Changing a minibinder against an Lrp/AsnC family regulator

The starting design is an 85-residue minibinder that rests mainly by its second helix on its target, an Lrp/AsnC family transcriptional regulator from Cellvibrionales. All structures and binding outcomes here are computed predictions, with no assay behind them.

Target sequence: MSLRVFISIKTNQHNEKWASKFKAVVDKIPGVQEVYRMGGETDYLLKAIVKDMPDYDRLYQQLIKADLFDVSAGFVMEEIKYTSELPL

Starting design: GITYQRIRERKGEKYYILTFEMPSEKDGKLKELEFLVPIGSADAEKQVEEFERRFKEIFGDFSEKELIRQVLEFLKRQIERIVAQ

On that helix, binder Phe74 lies against target Met53, Tyr56, Asp57 and Tyr60, while binder Leu67, Gln70 and Val71 gather around Met53. Binder Arg77 and Arg81 form salt bridges with target Asp57, to which binder Gln78 hydrogen-bonds. From the binder's first strand, Arg8 reaches target Phe69 and Asp70. Each mutant is compared with the working design, the best so far, which is replaced only by an improvement.

Problem: How does changing binder Gln78 to Phe affect recognition of the target?

Solution: Predicted recognition suffers. Gln78 hydrogen-bonds to target Asp57 and Gln61 and leans on Tyr60. Phe keeps only the Tyr60 contact, the binder shifts, and its Arg77 loses the salt bridge to Asp57. A ring apparently cannot make up for the amide's polar bonds.

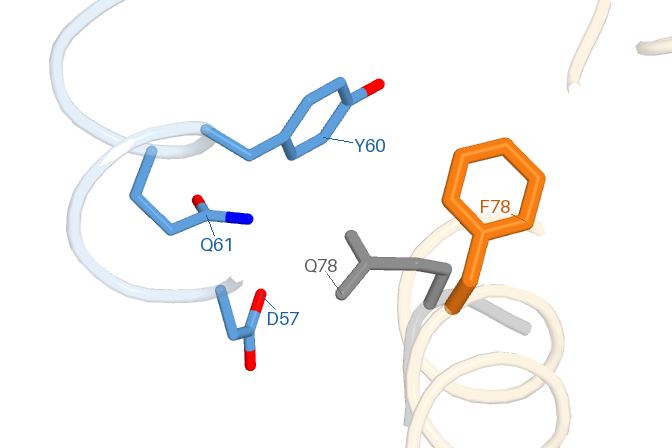
Binder Gln78 (gray) to Phe (orange), with target Asp57, Tyr60 and Gln61 in blue. Each close-up shows one of several predicted models, with close polar atoms joined by dashes; the description keeps to bonds found in a majority of the models.

Problem: Does changing binder Arg81 to Gln hurt binding?

Solution: Yes, predicted binding falls sharply. Arg81 pairs with target Asp57 and rests against Gln61, whereas the shorter, neutral Gln only grazes Gln61. The salt bridge from binder Arg8 to target Asp70 also goes. Lost charge pairing is the likely cost.

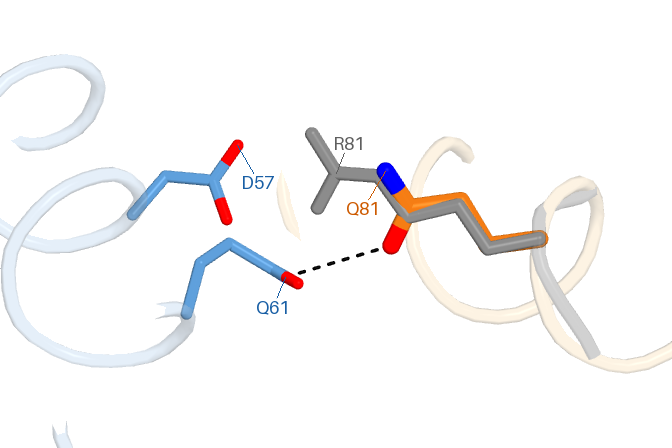
Binder Arg81 to Gln, with target Asp57 and Gln61.

Problem: What affinity change is expected for the binder's Arg81 to Val mutant?

Solution: A large decrease. The mutant cannot be placed reliably on the target, so its contacts are unknown. Val presumably lacks both the reach and the charge to pair with target Asp57.

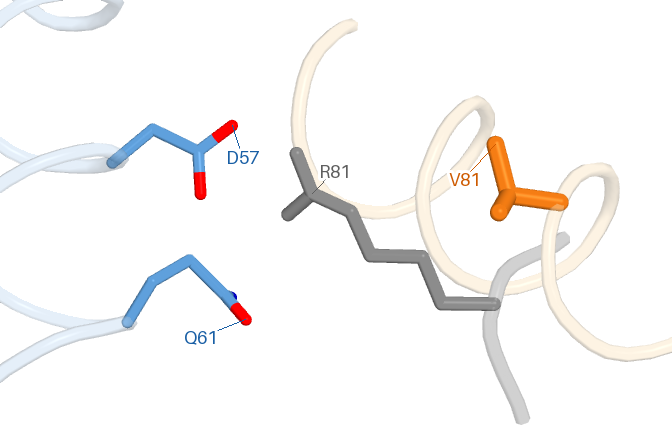
Binder Arg81 to Val, laid onto the earlier design's pose, with target Asp57 and Gln61.

Problem: What does changing binder Phe74 to Ala do to recognition?

Solution: Modelled recognition suffers greatly, and no dependable binding arrangement emerges. The Phe ring spans target Met53, Tyr56, Asp57 and Tyr60, so trimming it to a methyl group probably removes a central anchor of the helix.

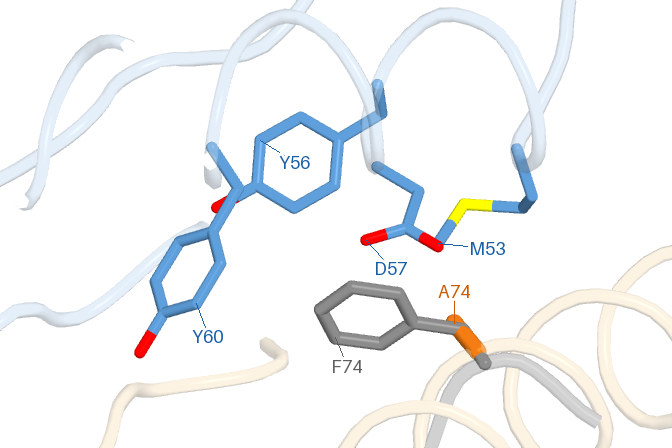
Binder Phe74 to Ala, laid onto the earlier design's pose, with target Met53, Tyr56, Asp57 and Tyr60.

Problem: Is binding harmed by changing Glu9 to Gln in the binder's first strand?

Solution: No, it helps predicted binding, and Gln9 enters the working design. Glu has no lasting target contact. Gln touches and hydrogen-bonds to target Tyr60, and its backbone bonds to that of Val71. The binder shifts, adding backbone bonds from its Gln5 and Ile7 to target Phe75 and Ala73, respectively, as between neighbouring strands of a sheet. Removing the charge may let the strand settle there.

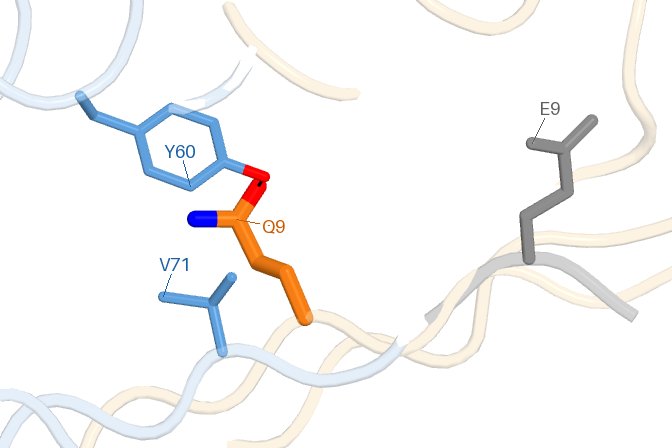
Binder Glu9 to Gln, with the old binder laid onto the new pose, beside target Tyr60 and Val71.

Problem: How is affinity expected to respond to changing Gln5 to Leu on the same binder strand?

Solution: With a decrease, so Gln5 stays. Leu keeps the backbone bond to target Phe75 and the contact with Met77, and adds packing against Phe75. Other contacts appear too, but binder Gln9 stops packing against target Tyr60, which may outweigh the gains.

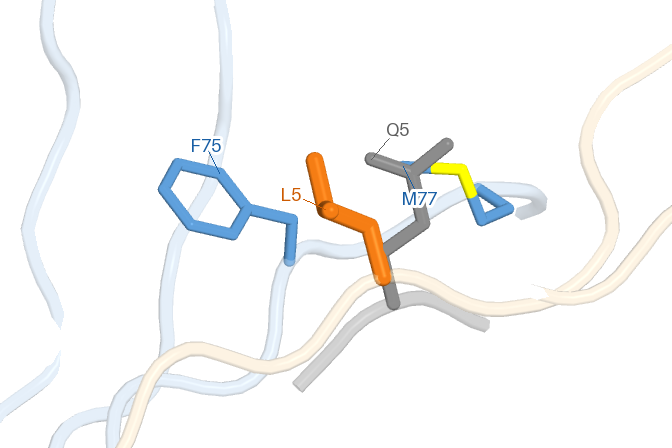
Binder Gln5 to Leu, with target Phe75 and Met77.

Problem: How well does the binder recognise the target after changing its Arg8 to Met?

Solution: Predicted recognition looks essentially the same, and Arg8 stays. Both side chains lie against target Ser72, but Met gives up the salt bridge to Asp70. Binder Arg10 takes over that pairing, perhaps compensating, although it also nears the like charge of target Lys10.

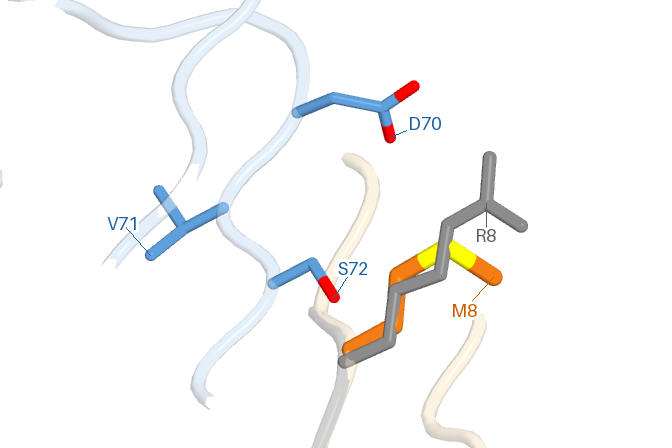
Binder Arg8 to Met, with target Asp70, Val71 and Ser72.

Problem: Does changing binder Ile7 to Leu weaken binding?

Solution: No, computed binding is essentially unchanged, and Ile7 stays. Both strand residues bond to the backbone of target Ala73 and sit against Phe75, as suits hydrophobic side chains of equal size. Binder Gln78 loses its hydrogen bond to target Asp57 at no evident cost.

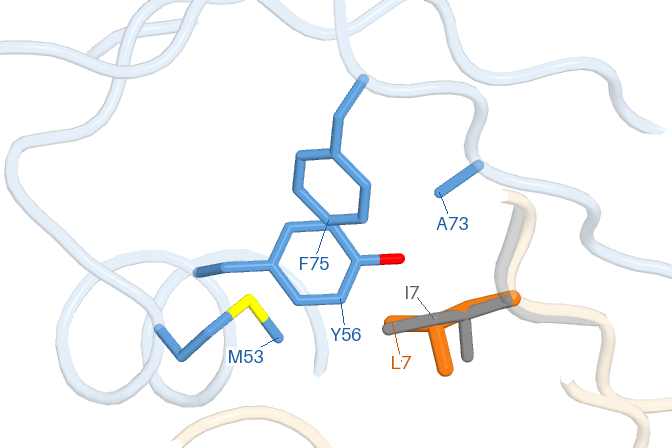
Binder Ile7 to Leu, with target Met53, Tyr56, Ala73 and Phe75.

Problem: What is the expected effect on affinity of changing binder Ile7 to Phe?

Solution: A decrease. The backbone bond to target Ala73 survives, but the side chain meets Tyr60 instead of Phe75, suggesting that the ring fits poorly where Ile sits. Binder Gln78 again loses its bond to target Asp57, though the Leu7 mutant tolerates that loss.

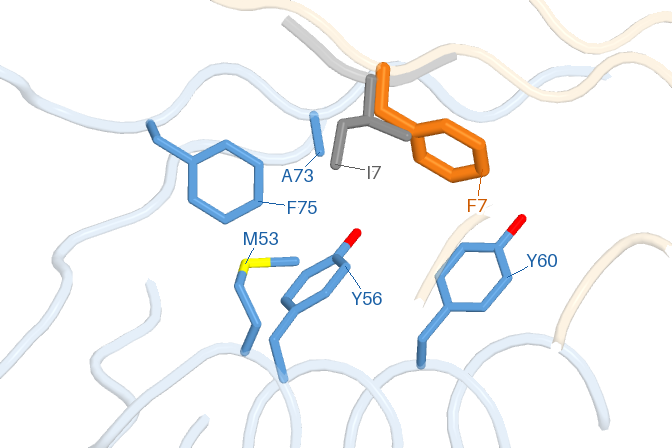
Binder Ile7 to Phe, with target Met53, Tyr56, Tyr60, Ala73 and Phe75.

Problem: How does recognition respond to changing binder Arg81 to His?

Solution: It is predicted to suffer badly. His makes no salt bridge with target Asp57 and only brushes Gln61. Shorter than Arg and mostly uncharged at neutral pH, it seems to share the shortcomings of Gln and Val here.

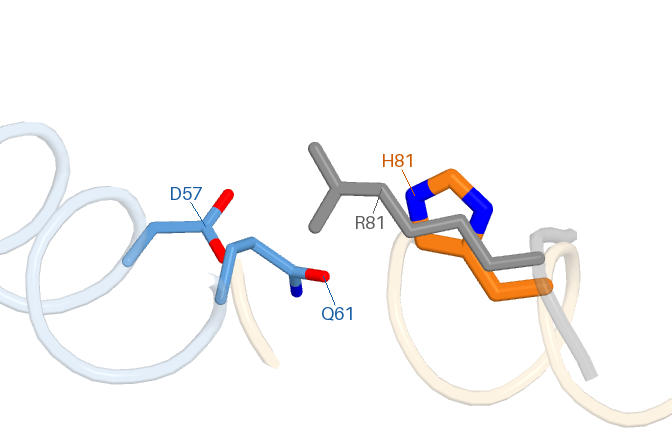
Binder Arg81 to His, with target Asp57 and Gln61.

Problem: Does changing binder Gln9 to Ile hurt binding?

Solution: No, modelled binding improves, and Ile9 joins the working design. Ile gives up the hydrogen bond to target Tyr60 but still presses against that residue and keeps the backbone bond to Val71. Binder Lys11 replaces binder Arg10 against target Phe69. Nonpolar packing seems worth more here than the side-chain hydrogen bond.

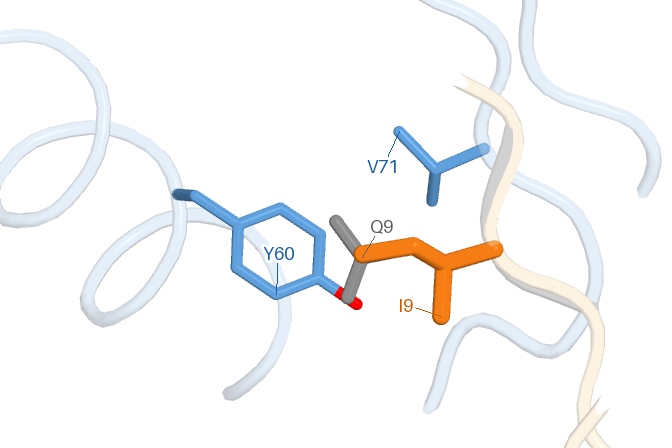
Binder Gln9 to Ile, with target Tyr60 and Val71.

Problem: What affinity change is predicted for the binder's Ile7 to Arg mutant?

Solution: A decrease. Ile engages target Ala73 and Phe75, while Arg finds no consistent partner. The binder shifts, its Gln5 loses the backbone bond to target Phe75, and its Arg8 leaves target Asp70 and Ser72. A charge at this hydrophobic spot probably unsettles the strand pairing.

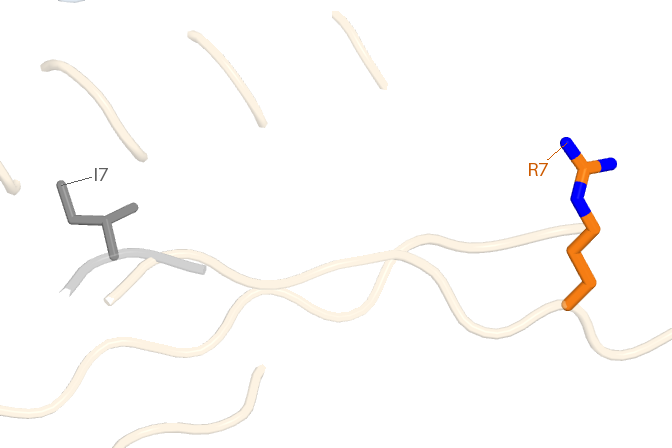
Binder Ile7 to Arg, with the old binder laid onto the new pose and no target residue near enough to draw.

Problem: What effect does changing binder Ile9 to Arg have on recognition?

Solution: Computed recognition suffers greatly. Arg keeps the backbone bond to target Val71 and trades packing against Tyr60 for a hydrogen bond to it and contact with Ile64. These contacts alone do not explain so large a drop, but partly burying a charge could.

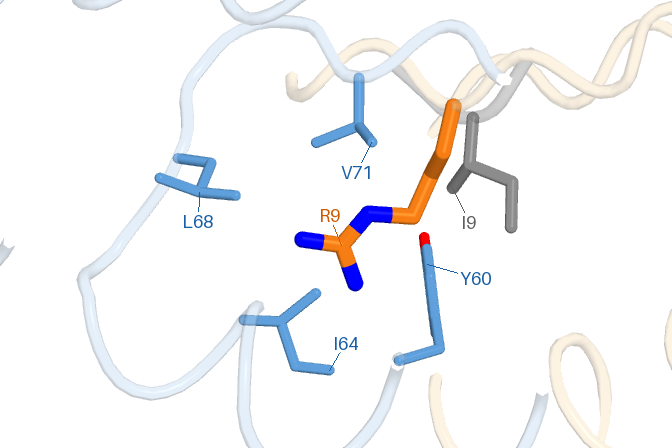
Binder Ile9 to Arg, with target Tyr60, Ile64, Leu68 and Val71.

Problem: Is binding impaired by changing binder Thr3 to Ser?

Solution: No, predicted binding is about the same, and Thr3 stays. In the loop before the first strand, Thr rests on target Met77. Ser, a methyl group smaller, scarcely reaches it, which suggests that this contact contributes little.

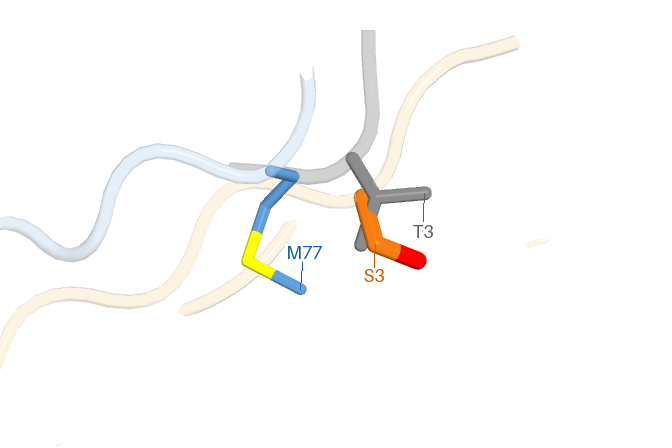
Binder Thr3 to Ser, with target Met77.

Problem: What shift in affinity is expected from changing binder Thr3 to Lys?

Solution: None to speak of, so the working design stands. Lys also only skims target Met77. Its charge is probably tolerated because a side chain at the edge of the interface can point into water.

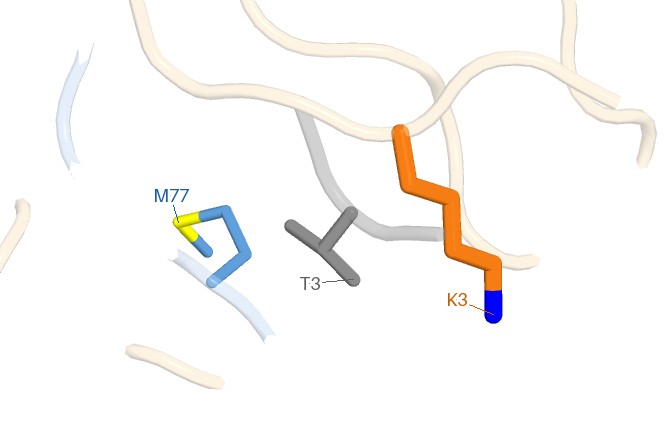
Binder Thr3 to Lys, with target Met77.

Problem: How does changing binder Ile9 to Phe affect recognition?

Solution: Modelled recognition looks much the same, and Ile9 stays. Phe preserves the packing against target Tyr60 and the backbone bond to Val71, while binder Arg10 regains contact with target Phe69. The site appears to accept either a branched or an aromatic nonpolar group.

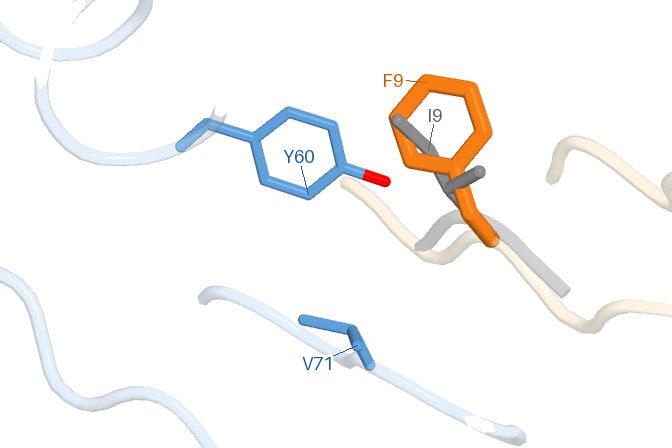
Binder Ile9 to Phe, with target Tyr60 and Val71.

Problem: Does changing binder Gln5 to Leu in the present working design hurt binding?

Solution: No, it helps predicted binding, and Leu5 is kept. As before, Leu retains the backbone bond to target Phe75 and the contact with Met77 and adds packing against Phe75, while binder Ile2 reaches Met77. The only sequence difference from the earlier Leu5 mutant is Ile in place of Gln at binder position 9. Ile9 holds on to target Tyr60, which may let the added hydrophobic contact pay off.

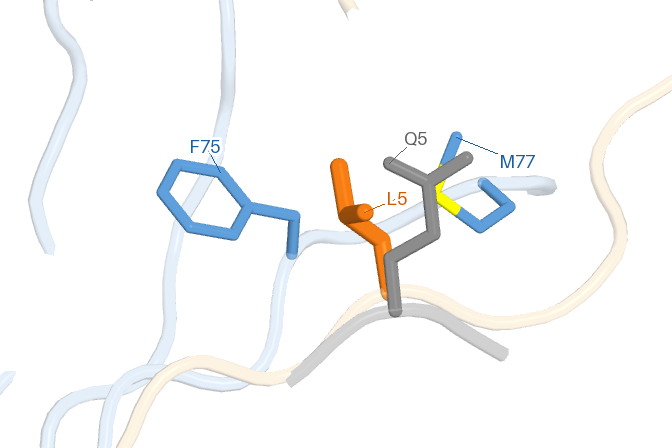
Binder Gln5 to Leu, with target Phe75 and Met77.

This mutant is the best design overall, with a confidently modelled interface and far better predicted binding than the start. It carries Gln5 to Leu and Glu9 to Ile, the latter by way of Gln.

Final design: GITYLRIRIRKGEKYYILTFEMPSEKDGKLKELEFLVPIGSADAEKQVEEFERRFKEIFGDFSEKELIRQVLEFLKRQIERIVAQ

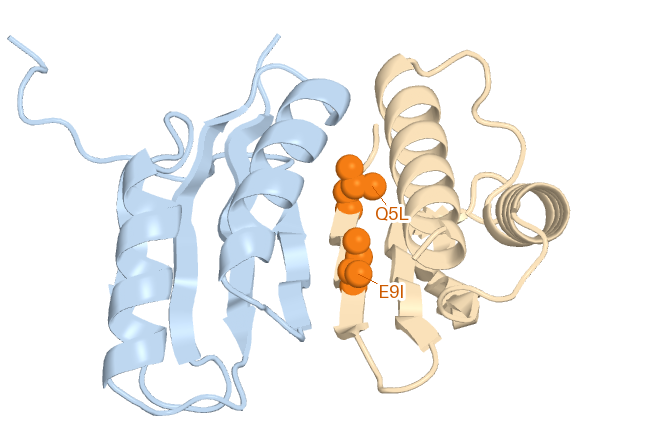
The final complex, with the target pale blue, the binder pale orange and the side chains that differ from the start as orange spheres.

The predictions favor a binder that holds this target with both a helix and a strand. On the binder's helix, they favor a large hydrophobic group, Phe74, over target Met53, Tyr56 and Tyr60, a polar Gln78 bonding to target Asp57 and Gln61, and the long, positive Arg81 joining binder Arg77 at Asp57. Ala at 74, Phe at 78, and Gln, Val or His at 81 all lower predicted binding.

On the binder's strand, they favor backbone pairing with target Val71, Ala73 and Phe75, supported by alternating hydrophobic side chains. That means Ile or Phe at binder position 9 against target Tyr60, Ile or Leu at 7 against Phe75, and Leu at 5 against Phe75 and Met77, which helps alongside binder Ile9 but hurts alongside Gln9. Binder positions 3 and 8 tolerate the changes tried. The predictions argue against Phe or Arg at position 7, and against a charge of either sign at position 9.